# Substitutions in a minibinder against a MogA/MoaB family protein

The target is a MogA/MoaB family molybdenum cofactor biosynthesis protein from Actinomycetota.

Target sequence: MADLHSSSTHSAASQPDPAPQLEAKVLTVSDGVVHGAREDRSGVALVAAVTAAGFSVVDHQVTADGIENVAASLRSMCDEFSGLVISTGGTGFTHRDLTPEGTKLVIDREAPGLAEAMRLVNPLGRLSRGIAGTAGDAIVVNTPGSTKGCVECFEAIADVLPHAVRLLAGTPTDH

Starting binder sequence: SEEERRRLRAEAAEILKAAGFSEEQARRIINAVFQSGGTNEEDILEIVLTLAENKRRELRRRQQ

The two are predicted to dock like this:
């Protein structure tokens, strides 16, 4: 009998472990995008950056600024989801910048080291009020609303996020 | 137009590969950017150039 299971994927010693591809979801928080006043440049840039880091982006949504809008979107995106949920926008000092406050309603534990690393990428990062934390099996991360800013902030933590998601998935019993 | 979008994808791929992304990485990035409806051609190039700049900076850091 011929062995039908004789060929398989080629693997090389220099390649990463053949772990399942981690998933991500992107949330753009912007009154301007929702109302059609501007294009979602930062959201698209963030999708591209997260994809380049090896994540599979399975959802990209837009919501208006505000605590309730952010919390509702993040809650829906984190529901029964293991992976990265990352937002852009609403982390500054204007009265409509309320993404951290909405995010706080959704996360169950804070991850302040991730937020700290993102703030250190450039001098203006000290003005970001963005936070990071866990929500069930998801890692939730806020980034600034500018195209360059959200990409830089994500890249500051991109190397540790796969490990963090896998650690979180290793304790799947809590709700 | 369809032909203009084809040329834009090819230009974006060249930019990304020149910055140090693999062929496969460049294809995945381009597919992600072009799938995100509502993004015009000028914004696509700006995003691609931002990613290219960041990649070049990353590679310079690792070689120092």
């Amino acid at each position: 009998m011929a062995d039908l299971h004789s060929s398989s994927t080629h693997s090389a010693a220099s390649q990463p472990d053949p772990a399942p591809q981690l998933e991500a979801k992107v949330l753009t928080v912007s009154d301007g995008v929702v109302h059609g006043a501007r294009e979602d440049r930062s959201g698209v840039a963030l999708v591209a950056a997260v994809t380049a880091a090896g994540f599979s982006v399975v959802d990209h949504q837009v919501t208006a600024d505000g605590i309730e809008n952010v919390a509702a979107s993040l809650r829906s995106m984190c529901d029964e989801f293991s992976g990265l949920v990352i937002s852009t926008g609403g982390t500054g000092f204007t009265h409509r910048d309320l993404t951290p406050e909405g995010t706080k309603l959704v996360i169950d534990r804070e991850a302040p080291g991730l937020a700290e690393a993102m703030r250190l990428v450039n001098p203006l990062g000290r003005l970001s009020r963005g936070i990071a934390g866990t929500a069930g099996d998801a890692i939730v991360v806020n980034t600034p609303g500018s195209t360059k800013g959200c990409v830089e902030c994500f890249e500051a933590i991109a190397d540790v996020l796969p490990h963090a998601v896998r650690l979180l998935a290793g304790t799947p019993t809590d709700h | 137009s369809e032909e203009e979008r084809r040329r834009l994808r090819a230009e974006a791929a060249e930019i990304l590969k020149a910055a140090g992304f693999s062929e496969e990485q460049a294809r995945r990035i381009i597919n992600a950017v072009f799938q995100s409806g509502g993004t015009n051609e000028e914004d696509i190039l700006e995003i691609v150039l931002t990613l290219a700049e960041n990649k070049r900076r990353e590679l310079r850091r690792r070689q120092q």

All structures and binding effects described here are computed predictions, not measurements.

## G38K

In terms of predicted binding, G38K is neither a gain nor a loss relative to the template, meaning the best design so far, here the starting binder. Gly38 sits in a binder loop and only grazes target Glu39. Lysine brushes target Glu39 and Asp40 but forms no salt bridge with either, which may be why its positive charge brings no benefit. The substitution is not kept.

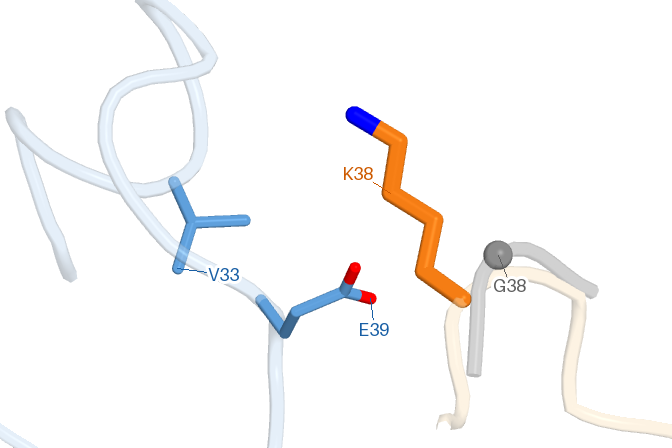
G38K near target Val33 and Glu39, with the old residue in gray, the new side chain in orange and target residues in blue. Dashes in these pictures mark polar contacts in a single prediction; only those that persist from model to model count as bonds in the text.

## R28W and A32P

After R28W and A32P, the predicted affinity is much lower. In the template's second helix, Arg28 rests against target Thr51 and hydrogen-bonds to the backbone of target Phe55, while Ala32 lightly touches target Val47 and Thr51. The mutant cannot be placed reliably on the target. Tryptophan may forfeit the hydrogen bond and proline may distort the helix, but their effects cannot be separated. Neither is kept.

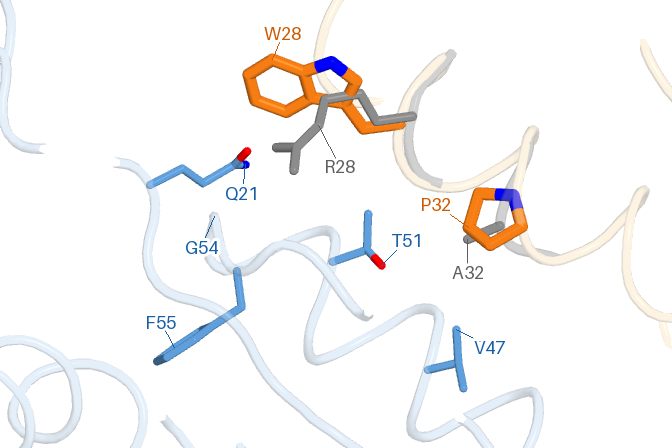
R28W and A32P laid onto the template's pose, near target Val47, Thr51 and Phe55.

## G38H

The G38H mutant is predicted to bind as tightly as the template. Like the glycine it replaces in the binder loop, histidine makes only glancing contact with target Glu39. A larger side chain alone appears insufficient here, and the template stays as it is.

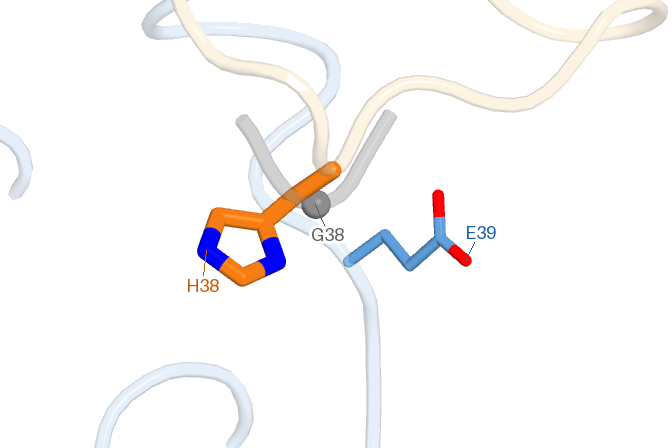
G38H beside target Glu39.

## L51Y

With L51Y on the binder, computed affinity falls sharply. Leu51, in the binder's third helix, lies against target Ala48 and Ala49. Alanines offer a shallow nonpolar surface that lets helices approach closely, and the longer, rigid tyrosine probably fits that space poorly. No dependable bound structure emerges to confirm this, and the template keeps leucine.

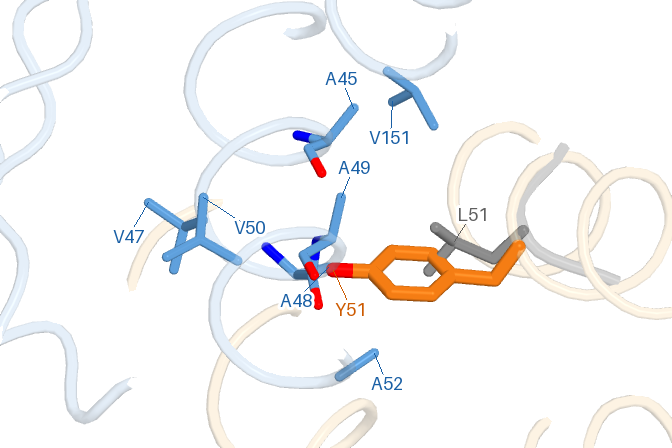
L51Y laid onto the template's pose, near target Ala45, Ala48, Ala49 and Val151.

## D43N and L51Y

Together, D43N and L51Y greatly lower predicted affinity. Asp43, in the binder's third helix, forms a salt bridge with target Arg41, although it also lies near the like-charged target Glu39. Asparagine removes that charge, while tyrosine again replaces the leucine facing target Ala48 and Ala49. The mutant's position is uncertain. Since L51Y is very damaging alone, we learn little about D43N, and both are dropped.

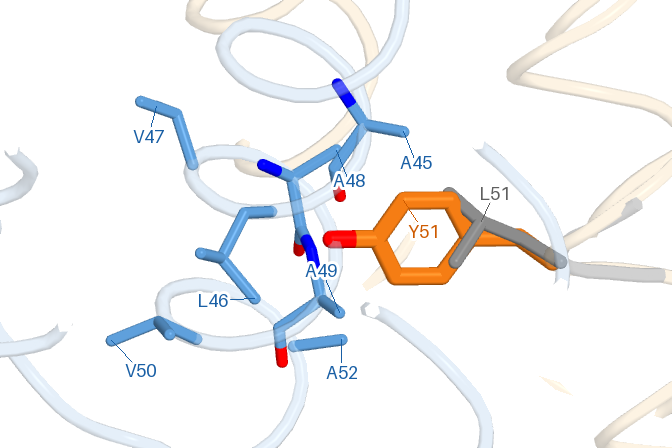
L51Y in the double mutant, laid onto the template's pose near target Ala45, Ala48, Ala49 and Ala52.

## R28N and I29P

In terms of modelled binding, R28N with I29P is a step backward from the template. In the binder's second helix, Arg28 contacts target Thr51 and Phe55, and Ile29 covers target Ala52. Asparagine may be too short to reach arginine's partners, and proline lacks the backbone NH that helps hold a helix together. With no trustworthy model of the complex, either could be responsible. The template is unchanged.

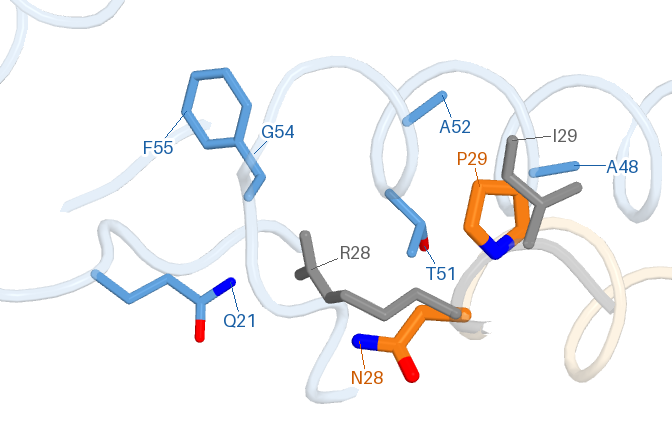
R28N and I29P near target Thr51, Ala52 and Phe55.

## I29W

After I29W, the expected affinity is far lower. The binder's Ile29 makes a compact nonpolar contact with target Ala52, whereas the tryptophan mutant has no well-defined binding arrangement. As with L51Y, a plausible reading is that a large ring crowds a closely packed alanine surface. Isoleucine stays.

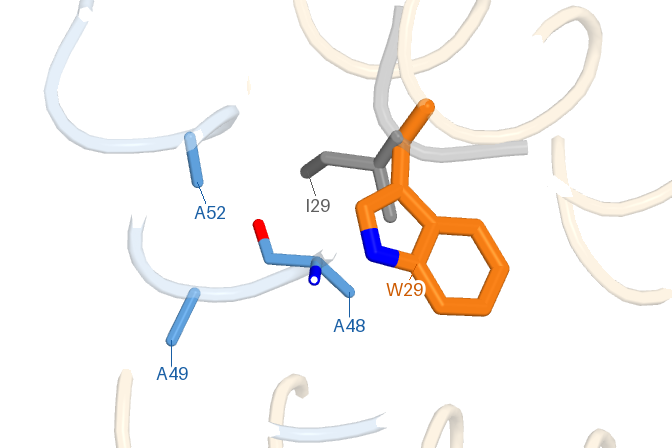
I29W laid onto the template's pose, beside target Ala48, Ala49 and Ala52.

## L51H

The L51H mutant is predicted to be a looser binder than the template. Histidine puts a polar ring where leucine meets the methyl groups of target Ala48 and Ala49, which cannot offer hydrogen bonds. That mismatch may explain the loss, though the new contacts cannot be assigned with confidence. The substitution is discarded.

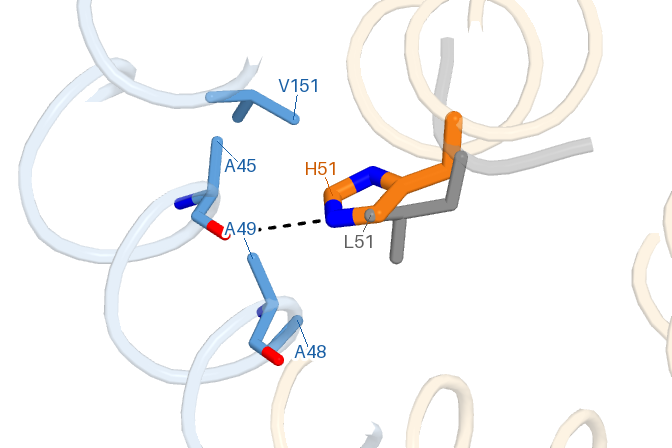
L51H among target Ala45, Ala48, Ala49 and Val151.

## S36P and L51A

With S36P and L51A on the binder, computed affinity drops steeply. Ser36, in the binder's second helix, contacts target Val44, and proline could disturb the backbone there. Alanine is probably too short to replace leucine against target Ala48 and Ala49. The mutant yields no reliable complex, and the loss cannot be pinned on one substitution. Neither is carried forward.

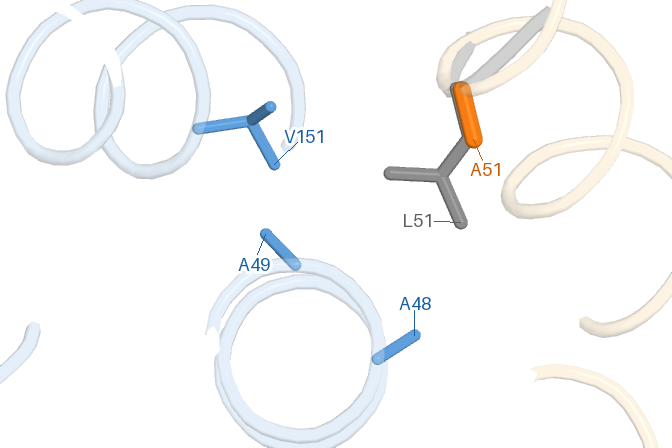
L51A in the double mutant, laid onto the template's pose near target Ala48, Ala49 and Val151.

## G38M

Here is what G38M does to this binder: it greatly raises predicted affinity. Where the loop glycine only skimmed target Glu39, methionine settles against target Arg41 and Val44. Its flexible nonpolar chain suits valine and the hydrocarbon part of arginine, and neither lysine nor histidine made these contacts, which likely explains the difference.

Elsewhere, binder Thr50 gains contact with target Lys148. Two like-charge pairs also appear, binder Arg57 near target Lys148 and binder Glu58 near target Glu155, without cancelling the gain. This mutant becomes the template.

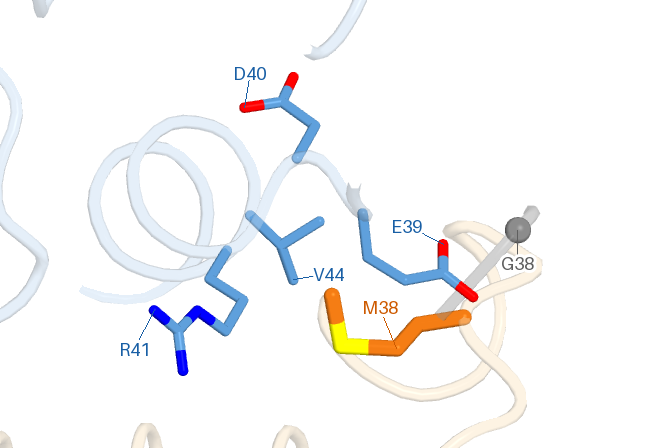
G38M beside target Glu39, Asp40, Arg41 and Val44.

## I47Q

In terms of predicted binding, I47Q is a large step backward from the new template. Ile47, in the binder's third helix, nestles against target Arg41, Val44 and Ala45, sharing a patch with binder Met38. Glutamine would probably bury a polar amide against mostly nonpolar atoms, although the mutant's placement is unresolved. Isoleucine is retained.

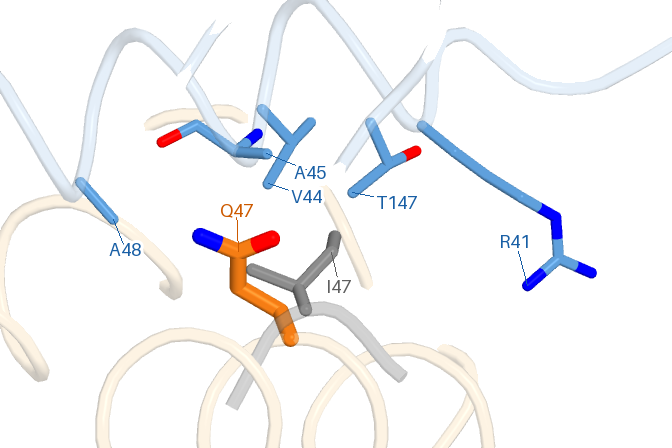
I47Q near target Arg41, Val44 and Ala45.

## L51R and R57E

After L51R and R57E, both in the binder's third helix, the modelled affinity is much lower. Arg51 keeps leucine's current contacts with target Ala49 and Val151 and adds a salt bridge to target Glu155. Binder Arg57 paired with target Glu152 and sat near the like charge of target Lys148; Glu57 reverses this, pairing with the lysine and facing the glutamate.

Further contacts appear, including a hydrogen bond from binder Asn54 to target Lys148, so the contacts alone do not explain the loss. Burying arginine's charge in a nonpolar site is one possible cost. Neither substitution is kept.

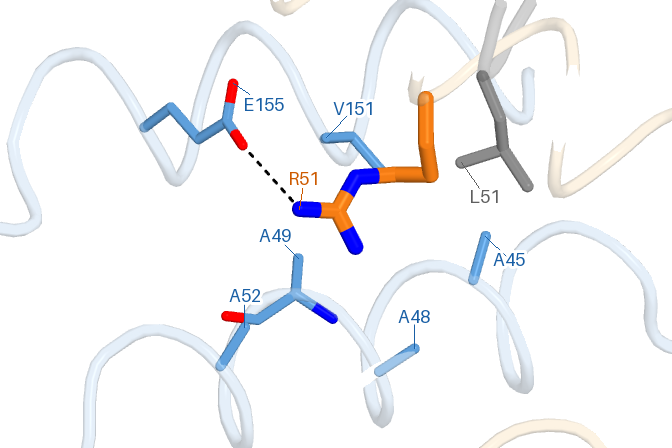
L51R near target Ala48, Ala49, Val151 and Glu155.

## V33I and T50I

The mutant carrying V33I and T50I is predicted to be a much tighter binder than the template. In the binder's second helix, Ile33 keeps valine's contact with target Val44 and also reaches target Ala48. In the third, Ile50 meets the same target residues as threonine did, Thr147, Lys148 and Val151, but with a larger, wholly nonpolar side chain.

Binder Phe21 now touches target Ala52, and binder Leu51 trades target Val151 for Ala48. Fuller hydrophobic packing is the likely cause, though neither substitution can be credited alone. Both enter the template.

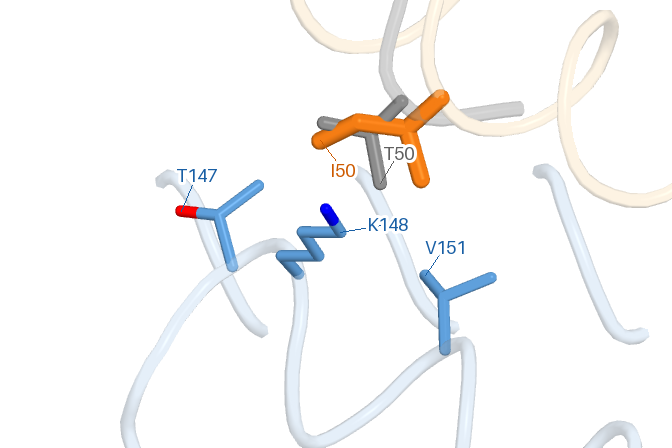
T50I beside target Thr147, Lys148 and Val151.

## N54K

With N54K on the binder, computed affinity roughly matches that of the updated template. Asn54, in the binder's third helix, has only marginal contact with target Val151, Glu152 and Glu155. Lysine leans on Glu155 without forming a salt bridge, which apparently adds little. It is not adopted.

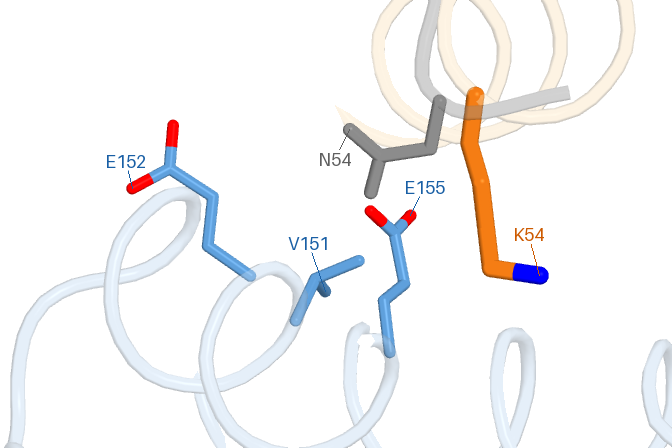
N54K beside target Val151, Glu152 and Glu155.

## D43I

D43I lowers this binder's predicted affinity by a wide margin. Binder Asp43 lies against target Arg41, its salt-bridge partner in the starting design. Isoleucine removes the complementary charge and adds branched bulk, either of which could matter; no convincing bound arrangement is found to distinguish them. Aspartate stays.

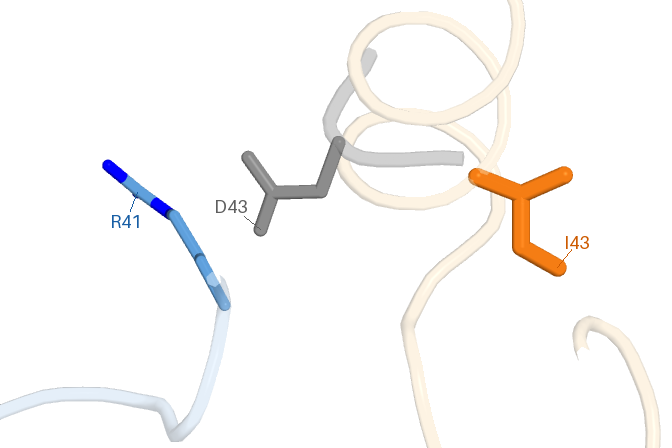
D43I laid onto the template's pose, beside target Arg41.

## L49D and N54K

In terms of expected binding, L49D with N54K is about level with the template. Position 49 in the binder's third helix makes no lasting target contact as either leucine or aspartate. Binder Lys54 replaces asparagine's faint contacts with packing against target Glu152 and Glu155, including a salt bridge to Glu152. The cost of taking water away from those charges may offset their attraction. The template is retained.

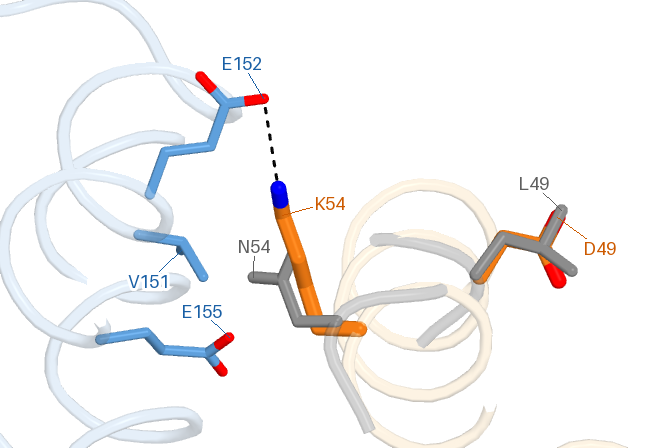
L49D and N54K, shown with target Val151, Glu152 and Glu155.

## The design with V33I, G38M and T50I

The best design overall carries V33I, G38M and T50I. It is predicted to bind far better than the starting binder, and its interface is modelled with confidence.

Final binder sequence: SEEERRRLRAEAAEILKAAGFSEEQARRIINAIFQSGMTNEEDILEIVLILAENKRRELRRRQQ

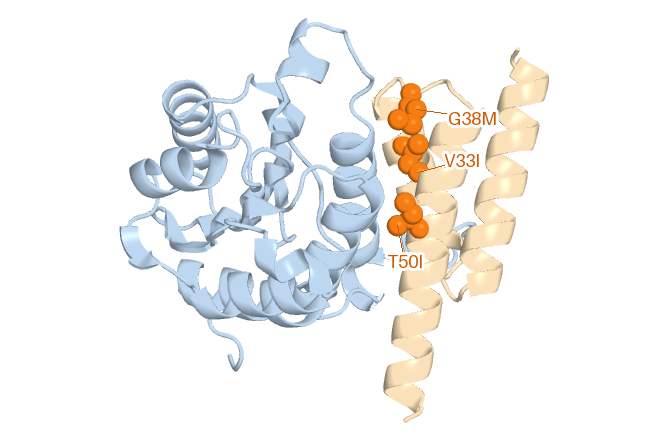
The final complex, with the target in pale blue, the binder in pale orange and the side chains changed by V33I, G38M and T50I as orange spheres.

## What this target wants from a binder

The predictions favor medium-sized nonpolar side chains against the target's alanine- and valine-rich helical surface. Binder Ile33, Ile47 and Leu51 together cover target Val44, Ala45, Ala48 and Ala49. Binder Phe21 and Ile29 meet target Ala52, while the binder's small Ala32 and Ser36 fit against target Thr51 and Val44, respectively. The clearest single gain is a flexible methionine at binder position 38, reaching target Arg41 and Val44. Binder Ile50, favored in combination with Ile33, covers target Thr147, Lys148 and Val151.

Around this core, the favored design places binder Asp43 by target Arg41 and binder Arg57 by target Glu152. Extra salt bridges do not by themselves promise better predicted binding.

The predictions argue against large rings at binder positions 29 and 51, polar side chains at 47 and 51, and isoleucine in place of Asp43. Proline in the second helix also looks risky, although it appears only alongside other substitutions.